User: The target is a BppU N-terminal domain-containing protein, and the binder is a nanobody. Where do they meet?

Target: MDSLRYVIGERKYVRLFVYSYKNEPFYVRAAEYELLNPAGEIETSGTCDVTAVENGTNILVLVEPKLEGTYTLKIDYDIGEEHLKKSVEIEVVADD

Starting binder: QVKLEESGGGLVQAGGSLRLSCAASERLFSSYYVAWFRQAPGAEREFVAVISWSGGSTYYADSVKGRFTISRDNAKVTVYLQMNNLKREDTAVYFCAVFEADDKGFLFENDGYWGQGTQVTVSS

Predicted complex (target, then binder):
Amino acid sequence: MDSLRYVIGERKYVRLFVYSYKNEPFYVRAAEYELLNPAGEIETSGTCDVTAVENGTNILVLVEPKLEGTYTLKIDYDIGEEHLKKSVEIEVVADD
Amino acid sequence: QVKLEESGGGLVQAGGSLRLSCAASERLFSSYYVAWFRQAPGAEREFVAVISWSGGSTYYADSVKGRFTISRDNAKVTVYLQMNNLKREDTAVYFCAVFEADDKGFLFENDGYWGQGTQVTVSS
Repeated sequence: MDSLRYVIGERKYVRLFVYSYKNEPFYVRAAEYELLNPAGEIETSGTCDVTAVENGTNILVLVEPKLEGTYTLKIDYDIGEEHLKKSVEIEVVADD
Repeated sequence: QVKLEESGGGLVQAGGSLRLSCAASERLFSSYYVAWFRQAPGAEREFVAVISWSGGSTYYADSVKGRFTISRDNAKVTVYLQMNNLKREDTAVYFCAVFEADDKGFLFENDGYWGQGTQVTVSS
């Protein structure tokens, strides 16, 4: 599993695409995020942008990390009666 | 890290067939899933088909159901995508990806180990 890579100073979307491959209807709702910096402190938080498309759902978070190091993006979301969680690592490197 | 090598792409006329292969660099565990995705120019990457490594359970996107067949060869550590009755809409770069587990029937794109892709072009 690869982590996402940013260069310090970048501002770009993290896109998590969710495929429901068993051909069952689903709807992602109440998607919220916390972006934790390398010290484990919340740098930003908010509601994710959620867009349904033909073969799945985009969960988008615009991320502009302020520090170099390993960030953790935590996403909480609902599908049906289930409350689900996803964590994504983001490696932020120096601008050479 | 699992490395994947796709092959079998090319130019084919509408109505024709191609078989894609995805060879893995090391053994895959029974809990793993192997999927094919595709991306047309200017479009989002989309799911095509998935097979569980353990028992050959398969699932297909509605747009390819009945035309495409995913299969595996355990001894060669290879997954195949047989594509029949190809249409111009099937033109895309096809990627294989390995997922170490699914999230209760969901695959998150960023959890996958992705191949480099192979071009499929369907002419009229």

Model: The site is a patch of strands and adjoining loops. Every structure and outcome here is a computational prediction, with no binding measured. Numbering runs sequentially along each chain, not by an antibody scheme.

In the binder's CDR3 loop, Gly105, Leu107 and Glu109 pair backbones with target Tyr21, Tyr19 and Phe17. Between them, Phe106 and Phe108 rest on a largely hydrophobic surface around target Val18.

User: What's the verdict on giving the binder leucine in place of Tyr59, glycine in place of Leu107 and isoleucine in place of Phe108?

Model: Unfavorable: weaker predicted binding. Tyr59, in CDR2, originally lies against target Tyr21 and Lys22, Leu107 against target Tyr19 and Tyr21, and Phe108 against target Leu16 and Val18. Smaller side chains may cover these poorly, but the variant has no reliable pose. The start remains the working design.

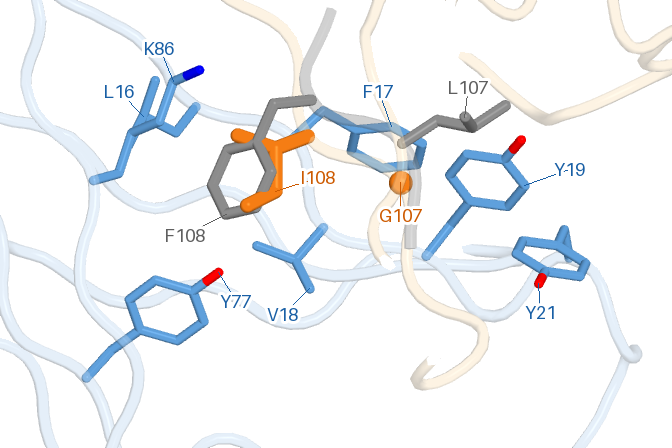
Isoleucine in place of Phe108 and glycine in place of Leu107 near target Leu16, Val18, Tyr19 and Tyr21, with old side chains gray, new ones orange and target residues blue. The close-ups each come from a single predicted structure, whose polar contacts are dashed; the description keeps to bonds found in a majority of the models.

User: Any binding benefit from glutamine in place of both Tyr59 and Tyr113?

Model: None; it's a predicted liability. It removes the ring beside target Tyr21 and Lys22, and the CDR3 tyrosine that hydrogen-bonds to target Met1's backbone. Where the glutamines would sit is uncertain.

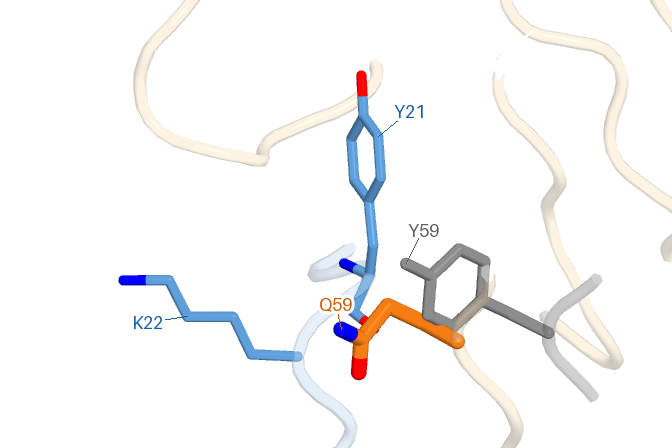
Glutamine in place of Tyr59, with target Tyr21 and Lys22.

User: Is binding diminished with valine in place of Tyr33 and leucine in place of Val50?

Model: No, predicted binding is greatly enhanced, and this becomes the working design. In CDR1, Tyr33 only grazes target Tyr21, and valine makes no lasting contact. In CDR2, Leu50 meets that ring as valine does, perhaps more snugly given its length. Binder Phe106 also gains target Tyr77 and Leu84. Neither mutation can be credited alone.

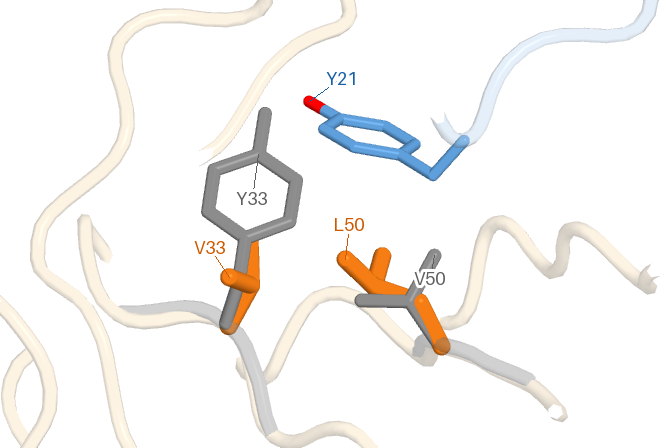
Leucine in place of Val50 and valine in place of Tyr33 near target Tyr21, with the old binder overlaid on the new pose.

User: Is binding lower or higher with methionine in place of Asn110?

Model: Lower, the prediction says. This CDR3 position trades target Asp2 for hydrophobic Leu16, Ile75 and Val88, which suit methionine. However, the pose shifts and binder Glu44 loses its salt bridge to target Arg15, among other losses that may outweigh the gain.

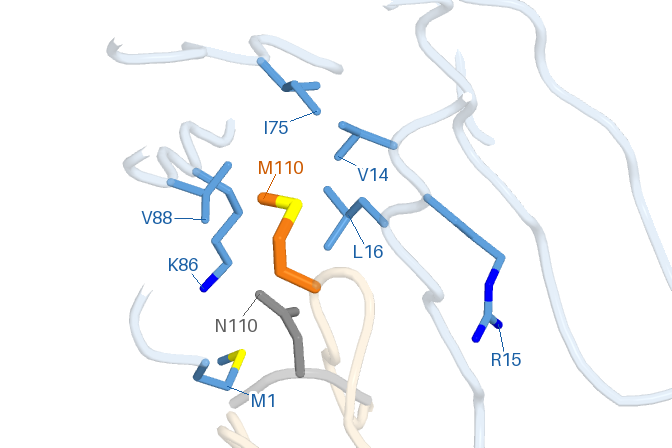
Methionine in place of Asn110, with target Leu16, Ile75 and Val88.

User: Which direction does binding move with lysine in place of Ser52 and glutamate in place of Asp102?

Model: Upward in the prediction, so both are kept. Position 52, in CDR2, has no stable target contact either way, while the longer Glu102, in CDR3, just brushes target Tyr21. The contacts don't explain the gain.

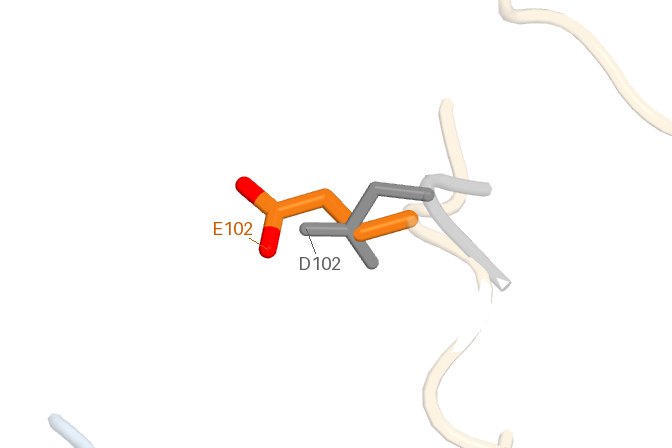
Glutamate in place of Asp102, with no target residue near enough to draw.

User: Is phenylalanine in place of Tyr59, with proline in place of Gly105, an upgrade over the working design?

Model: No, it's a large predicted downgrade. Phe59 keeps tyrosine's packing, but Pro105 touches target Lys22 and forfeits glycine's hydrogen bonds to target Tyr21. Proline restricts the backbone and lacks an amide hydrogen, making it a plausible cause, though not an isolated one.

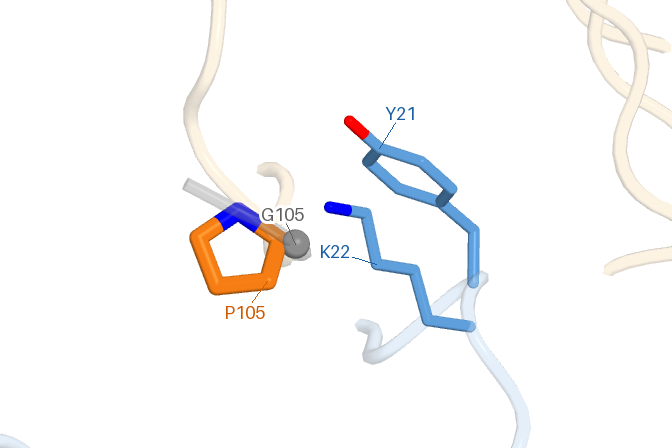
Proline in place of Gly105, with target Tyr21 and Lys22.

User: What's the verdict on aspartate in place of Lys104 and phenylalanine in place of Leu107?

Model: Unfavorable: much weaker predicted binding. In the working design, CDR3's Lys104 forms a salt bridge with target Glu82, and Leu107 lies against target Tyr21. Aspartate could repel the glutamate and phenylalanine could crowd the tyrosine, but there is no dependable pose to check.

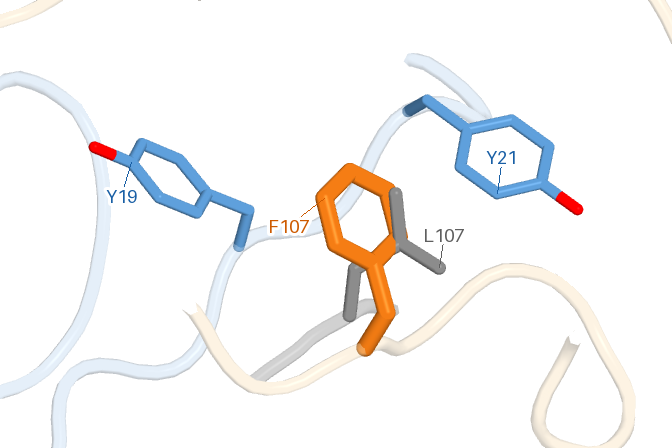
Phenylalanine in place of Leu107, with target Tyr19 and Tyr21.

User: Any benefit from tyrosine in place of Leu50 and phenylalanine in place of Tyr59?

Model: None; it's a severe predicted liability. Tyr50 still meets target Tyr21, but Phe59 hardly reaches that ring and loses target Lys22, as does binder Asp103. The bulkier residue at 50 may displace its neighbors.

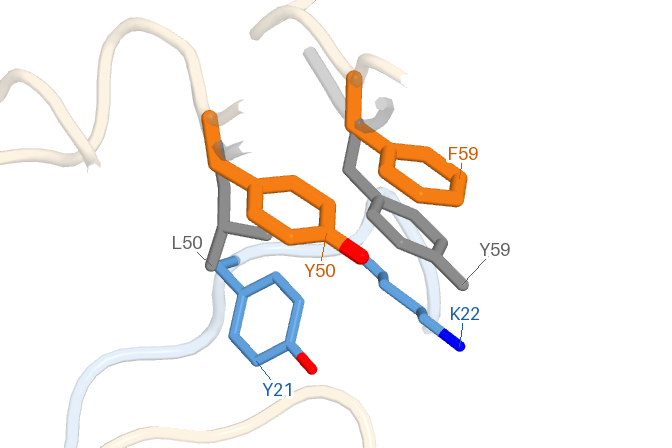
Tyrosine in place of Leu50 and phenylalanine in place of Tyr59, with target Tyr21 and Lys22.

User: Is binding diminished with glycine in place of Leu50 and glutamine in place of Glu109?

Model: Yes, sharply, according to the prediction. Without a side chain, Gly50 loses target Tyr21. Gln109 retains the hydrogen bonds to target Phe17 and Tyr19 but stops packing against Phe17. Poorer coverage of these aromatic rings may be the cost.

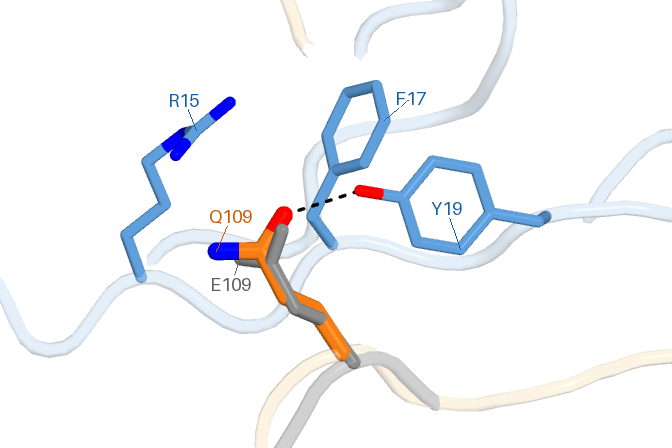
Glutamine in place of Glu109, with target Arg15, Phe17 and Tyr19.

User: Is binding lower or higher with tyrosine in place of Lys104 and arginine in place of Phe106?

Model: Far lower, as modelled. Position 104 gives up its salt bridge to target Glu82, and Arg106 takes it over, keeping target Val18 and Ile79 but losing Leu84. Binder Asp103 and Gly105 also lose polar contacts with target Lys22 and Tyr21, so the loop may sit less securely.

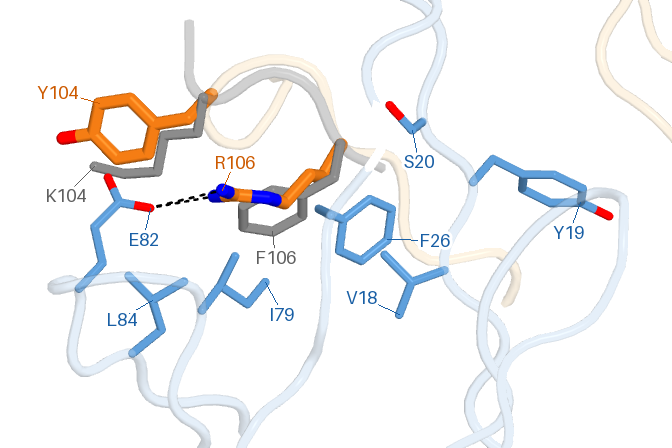
Arginine in place of Phe106 and tyrosine in place of Lys104, with target Val18, Ile79, Glu82 and Leu84.

User: Which way does binding move with tyrosine in place of Phe108 and glycine in place of Asp111?

Model: Steeply downward in the prediction. Phe108 sits among target Leu16, Val18, Ile59 and Tyr77, where a hydroxyl may be costly to bury. Glycine removes the CDR3 charge paired with target Lys86. The variant cannot be placed reliably, so both explanations are tentative.

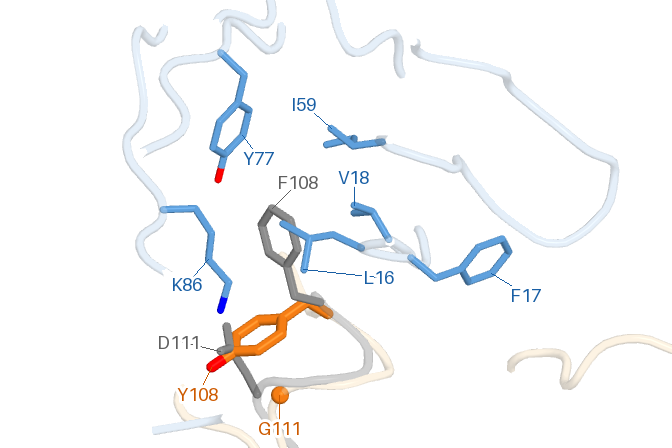
Tyrosine in place of Phe108 and glycine in place of Asp111, overlaid on the earlier pose near target Leu16, Val18, Tyr77 and Lys86.

User: Is it an upgrade to put glutamine in place of Asp103, leucine in place of Gly105 and tryptophan in place of Asp111?

Model: No, it's a major predicted downgrade, with no trustworthy pose. The CDR3 aspartates form salt bridges with target Lys22 and Lys86, which neutral replacements cannot do. Leucine may also crowd the spot where glycine bonds to target Tyr21.

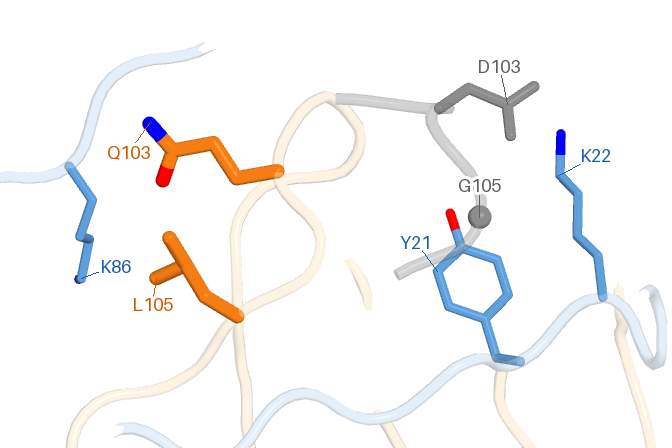
Leucine in place of Gly105 and glutamine in place of Asp103, overlaid on the earlier pose with target Tyr21, Lys22 and Lys86.

User: What's the verdict on leucine in place of Val33, arginine in place of Phe106 and methionine in place of Asn110?

Model: Favorable: stronger predicted binding, and all three carry forward. Position 33 still lacks a stable contact. In a shifted pose, Arg106 keeps target Val18 and exchanges Ile79 and Leu84 for a salt bridge to Glu82. Met110 replaces a hydrogen bond to target Lys86 with packing against Met1, Leu16, Lys86 and Val88. Both Arg106 and Met110 appear in earlier losing variants, so their value seems to depend on their surroundings.

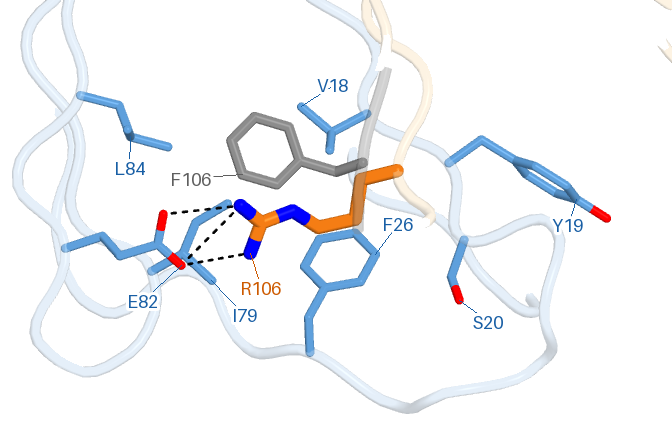
Arginine in place of Phe106, with target Val18, Ile79, Glu82 and Leu84.

User: Any benefit from methionine in place of Leu107?

Model: Yes, a predicted benefit, and it joins the working design. The backbone bond to target Tyr19 persists, while the side chain now reaches Tyr19 as well as Tyr21. Flexible, unbranched methionine may fit these rings better. Binder Glu102 also moves from target Tyr21 to Tyr77 and Lys86.

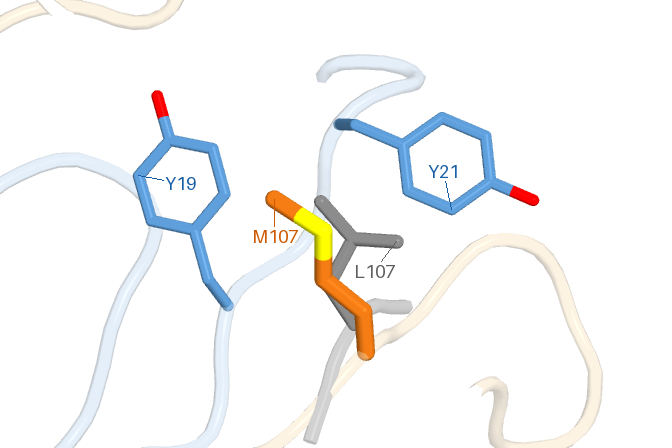
Methionine in place of Leu107, with target Tyr19 and Tyr21.

User: Is binding diminished with tyrosine in place of Asp103?

Model: Yes, predicted binding is diminished. Aspartate only skims target Glu82, whereas tyrosine rests against it and adds a hydrogen bond. But binder Glu102 leaves target Tyr77 and Lys86 for Tyr21, so rearrangement may cost more than the new contact returns.

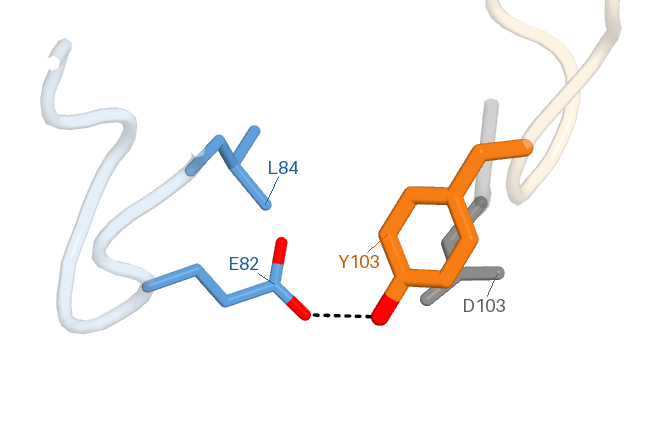
Tyrosine in place of Asp103, with target Glu82 and Leu84.

User: Is binding lower or higher with glycine in place of Lys104 and leucine in place of both Met107 and Met110?

Model: Much lower, by prediction. Gly104 loses target Glu82, Leu107 loses packing against target Tyr19, and Leu110 keeps target Val88 but swaps Val14 and Leu16 for Asp2, a poor partner for a hydrophobic chain. Reversing the gain at 107 probably contributes, though the effects are not separated.

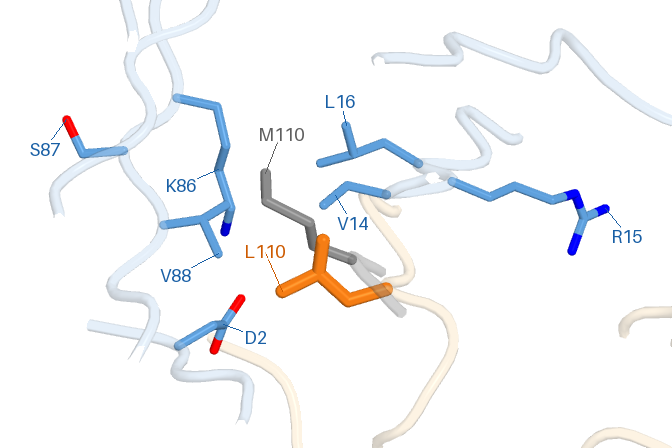
Leucine in place of Met110, with target Asp2, Val14, Leu16 and Val88.

User: Which design is best overall?

Model: The variant that introduces Met107, which is predicted to bind far better than the start. It also carries Leu33, Leu50, Lys52, Glu102, Arg106 and Met110.

Its sequence: QVKLEESGGGLVQAGGSLRLSCAASERLFSSYLVAWFRQAPGAEREFVALIKWSGGSTYYADSVKGRFTISRDNAKVTVYLQMNNLKREDTAVYFCAVFEAEDKGRMFEMDGYWGQGTQVTVSS

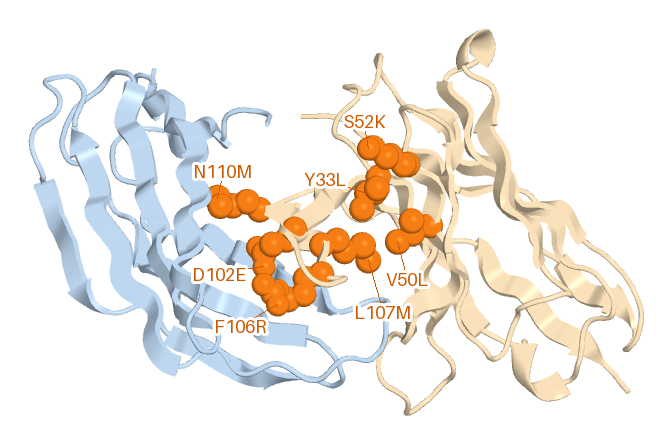
The final complex, with the target pale blue, the binder pale orange and side chains that differ from the start as orange spheres.

User: What does this target want from a binder?

Model: The predictions favor a CDR3 that runs alongside the target's strand, with Gly105, Met107, Glu109 and Asp111 pairing backbones with target Tyr21, Tyr19, Phe17 and Arg15. They favor surrounding the two target tyrosines with aliphatic Leu50, flexible Met107 and aromatic Tyr59, helped by framework Phe37 and Phe47.

Binder Phe108 and Met110 supply hydrophobic cover for target Val14, Leu16, Val18 and Val88. Positive Lys104 and Arg106 face target Glu82, while acidic Glu102 and Glu109 meet target Lys86 and Arg15. Arg106 and Met110 are favored only in combination, alongside Leu33.

The predictions disfavor tyrosine at binder position 103. Judging from combined mutations, they also argue against replacing Tyr59, Gly105 or Phe108, putting glycine or an aromatic ring at 50 or 107, and giving up the existing charges at 104, 109 or 111.